Client: The target is a DUF4242 domain-containing protein from the Terrabacteria group: MARYLVIHTPIELEDTSVQVPARMAELARFAGAEDANPRWLKTWSPDLSDDRIFSLWDAERGAEIERVLLRFDFSTHMRMEALRVWEWGPEEVLASDTNVSVTSTE

The starting minibinder is: MSEEYEKYAEELEEYAKKNNIPPRRVFLYQIVLLGRIAQGEDPEEPFEKFKKAFEKILERRKRKKQ

Computed backbone of the complex, before any changes:
Amino acid sequence: MARYLVIHTPIELEDTSVQVPARMAELARFAGAEDANPRWLKTWSPDLSDDRIFSLWDAERGAEIERVLLRFDFSTHMRMEALRVWEWGPEEVLASDTNVSVTSTE
Amino acid sequence: MSEEYEKYAEELEEYAKKNNIPPRRVFLYQIVLLGRIAQGEDPEEPFEKFKKAFEKILERRKRKKQ
């Protein structure tokens, strides 16, 4: 199981019919469950100044995320790029910068 | 994924069909709308912003058509 950042970019469509993400609730139920594989964890949607959407997933491979998005009709509207990522932040940086475990104080 | 989202998503789709708004923008805004409702925002606010963004696009197209 690996962590992926998925970048979703809208596709220019020739079809003038309006498409609704009608299956978003189905996707959330299918991929949002605690035991889902792949598992959708969260999504960021920037302000209207950017057309891209970013989502965070756990999956064995990026191709499995792509199959889920295709199953629920998202691939016809947005292309995706799955990036294998490792999350880290201030807590990890500060823990690695201090030698608290060496001092062994309570 | 509420009845509230379905109502506004349908209104957005209907507005876009009447005004020939590009499908990629409608799909994007419906996803964004869902996210904002899920975070507890009043959907009326983002919905009105989306309509205004669409209106700006339409006004530019009118003027470019001469």
């Amino acid at each position: 199981m690996a962590r992926y950042l998925v970048i979703h970019t809208p596709i220019e469509l020739e079809d003038t019919s309006v498409q609704v993400p009608a299956r978003m609730a189905e996707l959330a139920r299918f991929a949002g469950a605690e035991d889902a594989n792949p598992r959708w964890l969260k999504t960021w949607s920037p302000d209207l100044s950017d057309d891209r959407i970013f989502s965070l997933w756990d999956a064995e491979r990026g191709a499995e995320i792509e199959r889920v998005l295709l199953r629920f009709d998202f691939s016809t509207h947005m292309r995706m790029e799955a990036l294998r990522v490792w999350e880290w932040g201030p807590e990890e940086v500060l823990a690695s910068d201090t030698n608290v475990s060496v001092t062994s104080t309570e | 994924m509420s009845e509230e989202y379905e109502k506004y998503a349908e209104e957005l789709e209907e507005y876009a069909k009447k005004n020939n708004i590009p499908p990629r923008r409608v799909f994007l805004y419906q996803i964004v709308l869902l996210g904002r409702i899920a975070q507890g925002e009043d959907p009326e606010e983002p919905f009105e912003k989306f309509k205004k963004a669409f209106e700006k696009i339409l006004e530019r197209r009118k003027r470019k058509k001469q």

Consultant: All structures and binding effects here are computed estimates, untested by experiment.

Client: The first step changes the binder's leucine 28 to methionine and glutamine 30 to leucine, both in helix 2. Is this a gain-of-binding variant?

Consultant: The start has no reliable pose, so their original contacts are unknown. Predicted binding is neutral, and the pose stays uncertain. The start remains the working design.

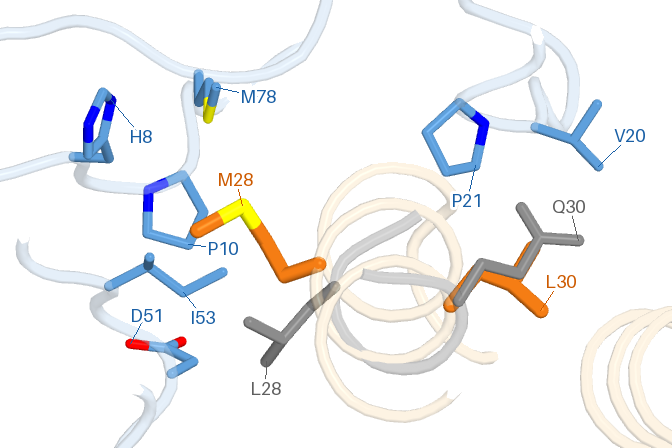
Leucine 28 to methionine and glutamine 30 to leucine near target Pro10, Pro21 and Ile53, with old side chains gray, new ones orange and target residues blue. These views use one predicted model apiece and draw its polar contacts as dashes; the text goes by what most predictions agree on, which may be fewer bonds.

Client: Does leucine 28 to methionine with glutamate 13 to isoleucine, in helix 1, bind less or more avidly?

Consultant: More avidly, in the model, and both are kept. Met28 lies against the target's His8, Pro10, Arg52, Ile53 and Met78, a largely nonpolar patch suiting a flexible, oily side chain. Ile13 grazes Val18 and Val20. Since methionine brought no gain alongside Leu30, it cannot take sole credit.

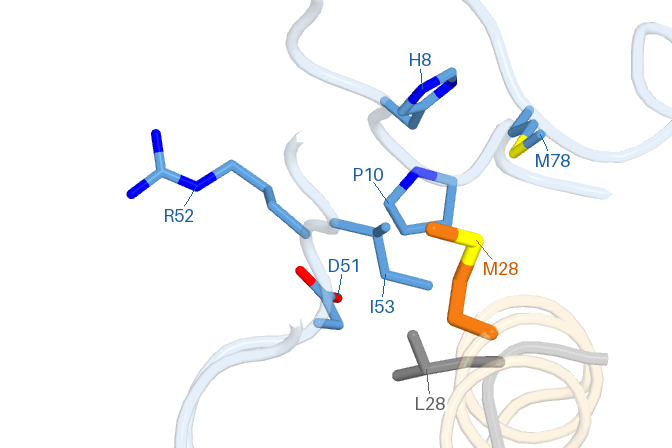
Leucine 28 to methionine beside target His8, Pro10, Ile53 and Met78.

Client: Rate methionine 28 to glutamine with isoleucine 31 to glutamine. Ile31 touches target Pro21, Met24, Ile53, Phe74 and Met78.

Consultant: The pair hurts predicted binding, and the pose becomes unreliable. Burying polar amides against this greasy surface is probably costly.

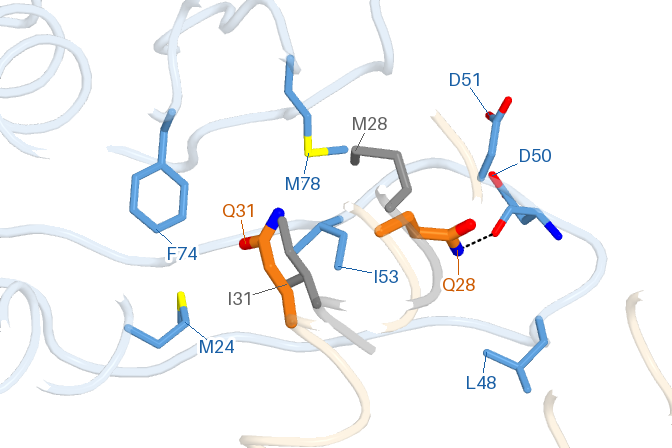
Methionine 28 and isoleucine 31 to glutamine near target Ile53, Phe74 and Met78.

Client: Characterise arginine 24 to asparagine with isoleucine 31 to phenylalanine. Arg24 touches target Pro10 and forms salt bridges with Glu12 and Asp51.

Consultant: Predicted binding is impaired, with no dependable pose. The ring may crowd Ile31's site, though losing the arginine could also matter.

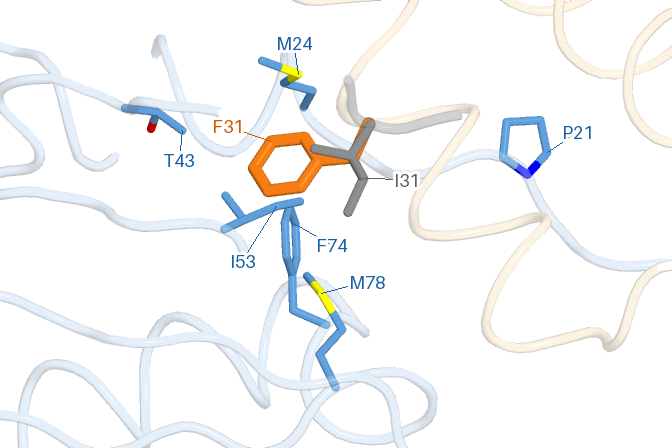
Isoleucine 31 to phenylalanine near target Met24, Ile53 and Phe74.

Client: In helix 3, Phe50 touches target Leu48, while Arg60 has no lasting partner. Would phenylalanine 50 to asparagine with arginine 60 to histidine be stickier?

Consultant: No, likely less sticky, and the modelled pose is uncertain. Asparagine might weaken packing or the helix itself.

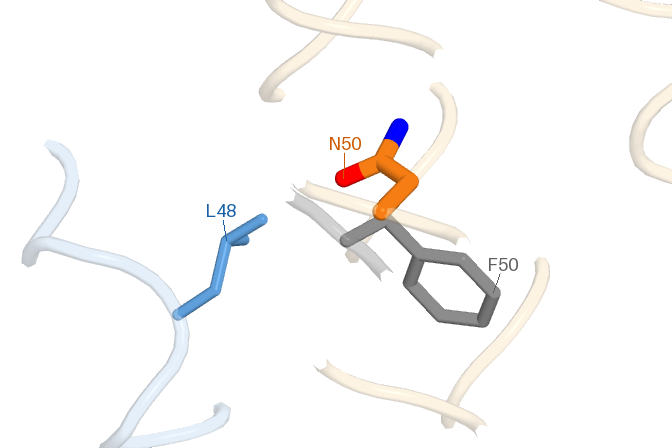
Phenylalanine 50 to asparagine near target Leu48.

Client: Do phenylalanine 27 to lysine and valine 32 to leucine gain binding? Phe27 meets target Gln19, Pro21, Phe74 and His77; Val32 meets Ser45, Leu48 and Ile53.

Consultant: No, the predicted loss is large, and no clear pose survives. Lysine probably replaces the ring's packing poorly, and leucine may add crowding.

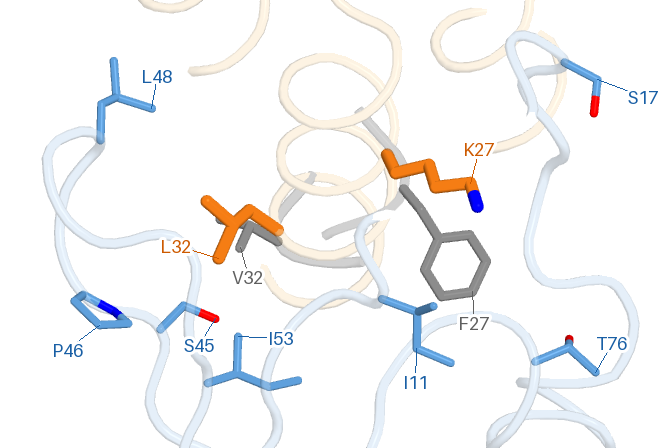
Phenylalanine 27 to lysine and valine 32 to leucine near target Ser17, Leu48 and Ile53.

Client: Is binding less or more avid with arginine 24 to glycine and tyrosine 29 to lysine? Arg24 has those salt bridges; Tyr29 rests on target Leu48.

Consultant: More avid, by prediction, so both join the working design. Gly24 only brushes the target, but Lys29 hydrogen-bonds to the backbone of its Leu48 and Asp50 and pairs with Asp51. Binder Arg25 gains a bridge to Glu12. The acidic loops apparently can do without Arg24.

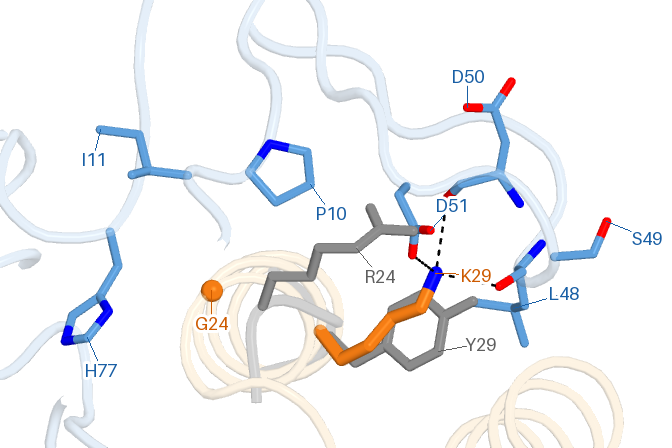
Arginine 24 to glycine and tyrosine 29 to lysine near target Pro10, Leu48, Asp50 and Asp51.

Client: Rate glutamine 30 to isoleucine with proline 46 to lysine. Gln30 touches target Pro21; Pro46 grazes Leu48.

Consultant: They hurt predicted binding badly, leaving no trustworthy pose. Those modest contacts don't explain it; proline may help shape helix 3.

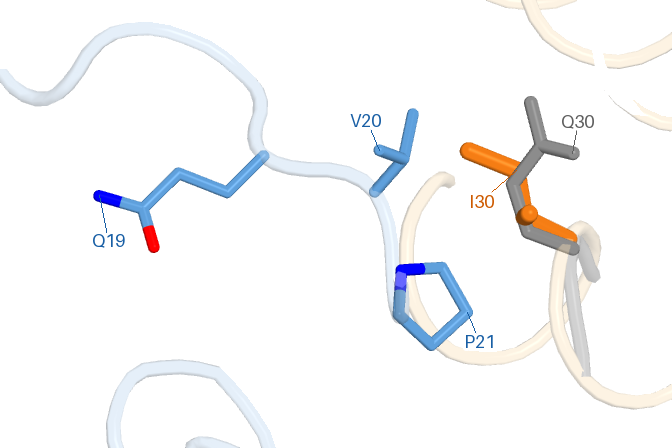
Glutamine 30 to isoleucine near target Val20 and Pro21.

Client: Characterise arginine 25 to phenylalanine with leucine 34 to tyrosine. Arg25 touches target Pro10 and bridges Glu12 and Asp51; Leu34 touches Met24.

Consultant: Predicted binding improves, and both carry forward. Phe25 covers the same three residues, Tyr34 keeps the Met24 contact, and binder Arg60 and Arg61 now pair with Asp51 and Glu12. The ring plausibly supplies packing while other arginines satisfy the charges.

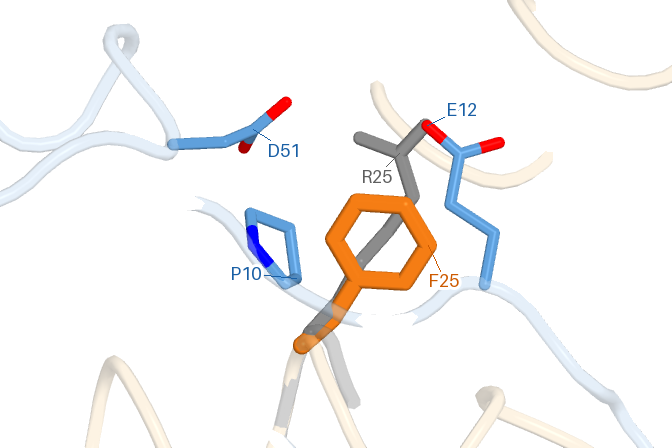
Arginine 25 to phenylalanine beside target Pro10, Glu12 and Asp51.

Client: Would reverting phenylalanine 25 to arginine, with phenylalanine 27 to tyrosine, be stickier? Phe27 now touches target Ala22, Phe74, His77 and Met78.

Consultant: No, it is predicted to be less sticky. Arg25 regains its salt bridges, but Arg60 and Arg61 lose theirs. Tyr27 hydrogen-bonds to the target's Asp73 backbone, while binder Ile31 loses Phe74. The new bonds seem not to repay the losses.

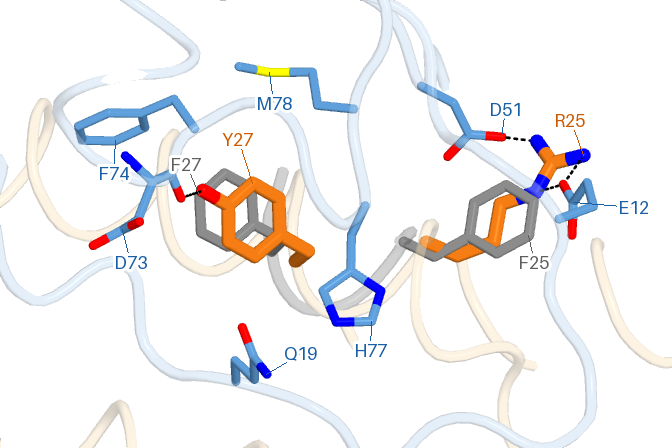
Phenylalanine 25 to arginine and phenylalanine 27 to tyrosine near target Glu12, Asp51, Asp73 and Phe74.

Client: Do glutamate 6 to leucine and phenylalanine 50 to threonine gain binding? Glu6 grazes target Pro21; Phe50 rests on Leu48.

Consultant: Yes, a gain is predicted, and both are kept. Leu6 has no stable contact and Thr50 scarcely reaches Leu48, so the effect may be indirect: binder Met1 gains Val20 and Ala22, and Lys29 settles against Leu48. Position 50 apparently needs no ring.

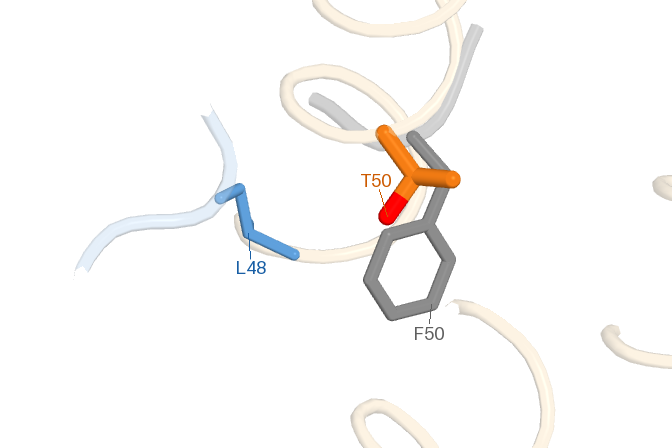
Phenylalanine 50 to threonine near target Leu48.

Client: Does phenylalanine 27 to tyrosine with arginine 60 to valine bind less or more avidly? Phe27 contacts target Val20, Pro21, Phe74, His77 and Met78; Arg60 currently holds nothing steadily.

Consultant: Less avidly, the model suggests. Val60 finds no partner. Tyr27 bonds to Asp73's backbone again, but both it and Ile31 lose the target's Phe74, hinting that the hydroxyl shifts the packing.

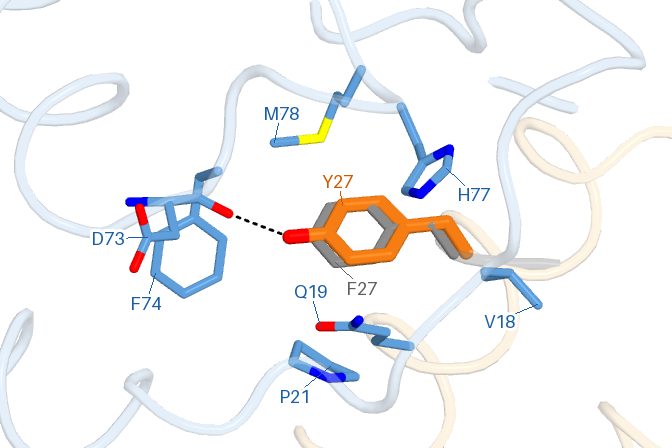
Phenylalanine 27 to tyrosine near target Asp73, Phe74 and His77.

Client: Rate phenylalanine 27 to tryptophan, at that same site, with alanine 53 to leucine. Ala53 touches target Leu48.

Consultant: Neutral in prediction, so neither is adopted. Trp27 retains most contacts, including Phe74, and Leu53 adds Ser49, while binder Val32 loses Leu48. A larger ring seems tolerable.

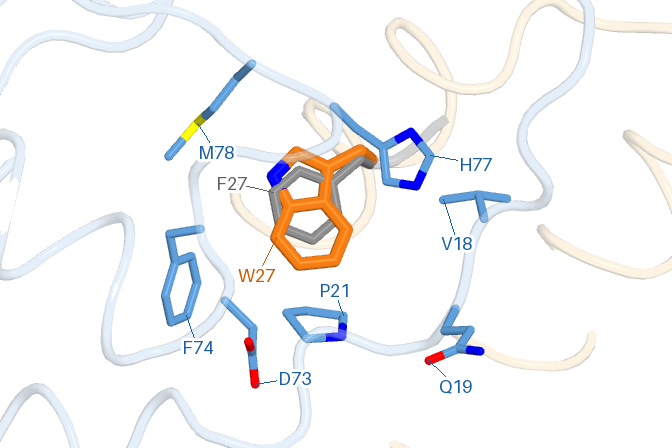
Phenylalanine 27 to tryptophan near target Pro21, Phe74 and His77.

Client: Characterise leucine 6 to glutamate with phenylalanine 27 to tyrosine. Leu6 lacks a steady contact; Phe27 sits as before.

Consultant: Predicted binding is severely impaired. Tyr27 makes its backbone bond, and both it and Ile31 again lose target Phe74. Glu6 holds nothing. The steeper fall suggests position 6 matters, though its contacts don't show why.

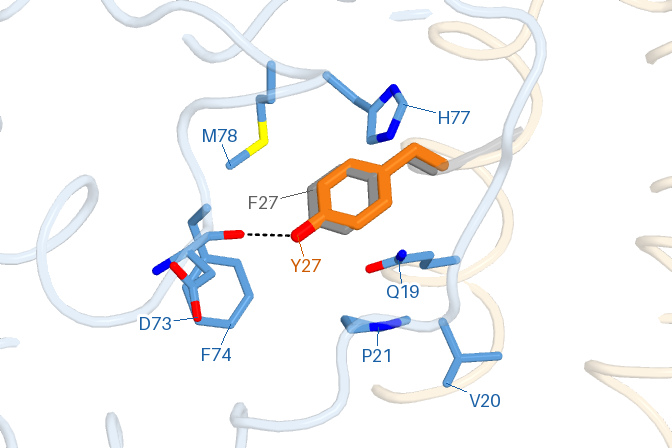
Phenylalanine 27 to tyrosine near target Pro21, Asp73 and Phe74.

Client: Would phenylalanine 25 to arginine with lysine 49 to isoleucine be stickier? Phe25 covers target Pro10, Glu12 and Asp51; Lys49 touches Leu48.

Consultant: No, less sticky is the prediction. Ile49 keeps that contact, and Arg25 bridges both acids. Exposed salt bridges compete with water and may be worth less than the ring's packing.

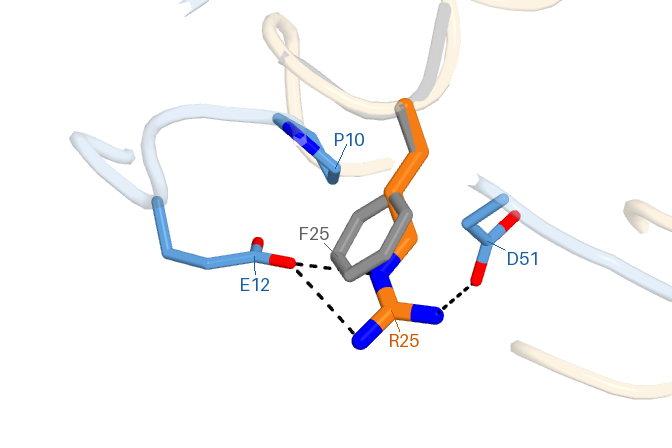
Phenylalanine 25 to arginine beside target Pro10, Glu12 and Asp51.

Client: With Leu6 and Thr50 now present, and both rings placed as described, do phenylalanine 25 to arginine and phenylalanine 27 to tyrosine gain binding?

Consultant: No, they lose predicted binding. The salt bridges and backbone bond return, but binder Ile31 loses target Phe74 and Tyr5 loses Pro21. Again, packing seems to outweigh polar bonds.

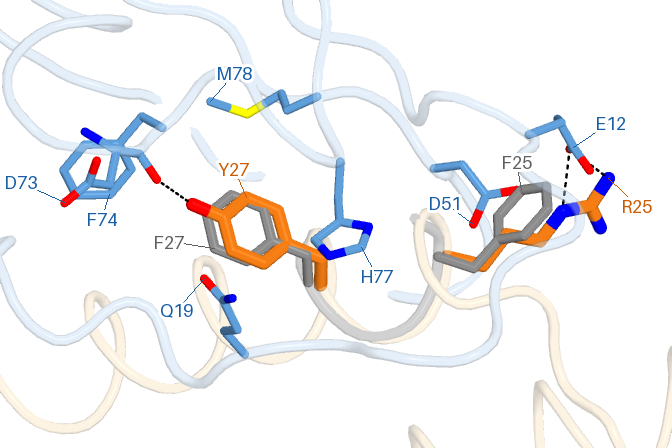
Phenylalanine 25 to arginine and phenylalanine 27 to tyrosine near target Glu12, Asp51 and Asp73.

Client: Is arginine 36 to lysine with arginine 60 to threonine less or more avid? Arg36 lies against target Leu48; Arg60 has no regular partner.

Consultant: Less avid, as modelled. Lys36 hardly reaches Leu48, and Thr60 holds nothing. Thinner coverage of that leucine could be responsible, as could less positive charge facing an acidic target.

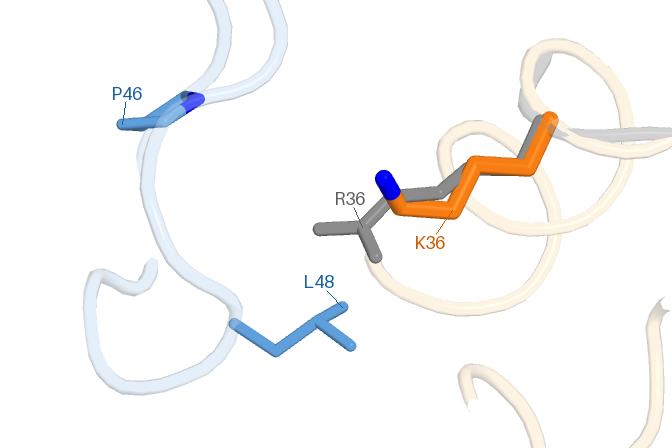
Arginine 36 to lysine near target Pro46 and Leu48.

Client: Rate proline 23 to arginine with isoleucine 57 to phenylalanine. Pro23 sits against target Thr16, Ser17 and Val18; Ile57 skims Asp51.

Consultant: They hurt predicted binding greatly. Arg23 bonds with target Asp15 and Thr76's backbone, but abandons proline's partners, and Phe57 makes no lasting contact. Binder Phe27 loses Val20 and Arg36 loses Leu48. Rigid proline may position helix 2 against the loop.

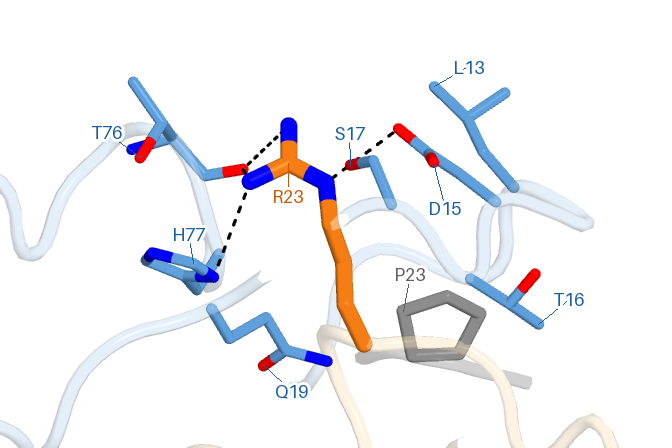
Proline 23 to arginine near target Asp15, Thr16, Ser17 and Thr76.

Client: Characterise glutamine 30 to histidine with proline 46 to aspartate. The originals still touch target Pro21 and, lightly, Leu48.

Consultant: Binding is predicted to be impaired. His30 adds Val20, but Asp46 slips off Leu48, and binder Met1 and Tyr5 lose Val20 and Pro21. Histidine may displace them, or the proline may be structurally important.

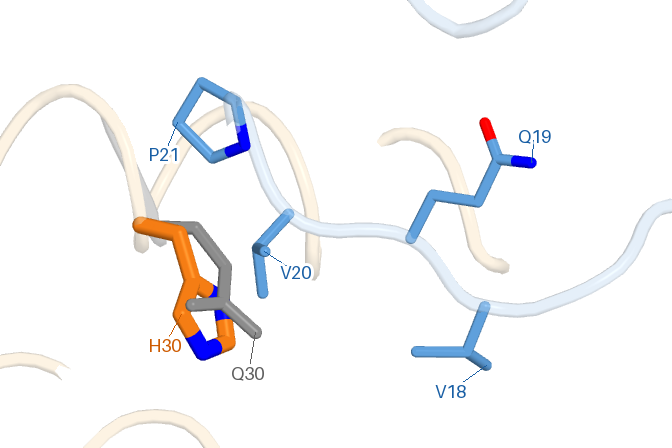
Glutamine 30 to histidine near target Val20 and Pro21.

Client: Which design is best overall?

Consultant: The working design from step eleven, which has a confident modelled interface and far better predicted binding than the start: MSEEYLKYAEELIEYAKKNNIPPGFVFMKQIVLYGRIAQGEDPEEPFEKTKKAFEKILERRKRKKQ

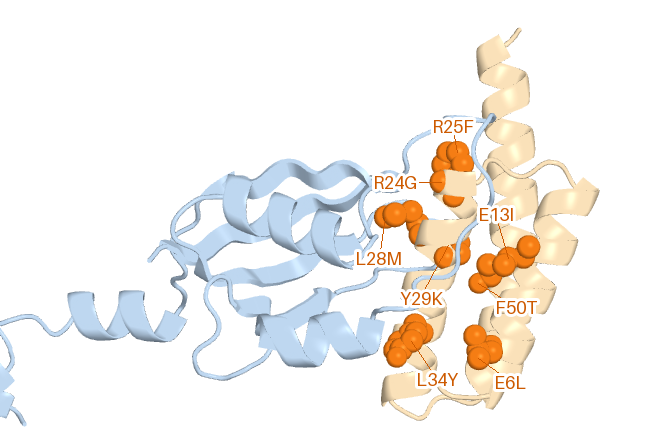
The final complex, target pale blue and binder pale orange, with side chains that differ from the start as orange spheres.

Client: What does this target want from a binder?

Consultant: The predictions favor a nonpolar face on helix 2: aromatic Phe27, flexible Met28, and aliphatic Ile31 and Val32, together covering the target's Pro10, Pro21, Ile53, Phe74 and Met78. Around it, they favor binder Pro23 against the Thr16 to Val18 loop, Phe25 over Pro10, Lys29 bonding to the backbone at Leu48 and Asp50, Tyr34 on Met24, Arg36 on Leu48 and Arg61 paired with Glu12.

Substitutions came in pairs, so individual credit is inferred. Still, the predictions argue against polar residues at binder positions 27, 28 and 31, a bulky ring at 31, restoring Glu6, replacing Pro23 or Pro46, and trading packing for extra polar bonds with Arg25 or Tyr27.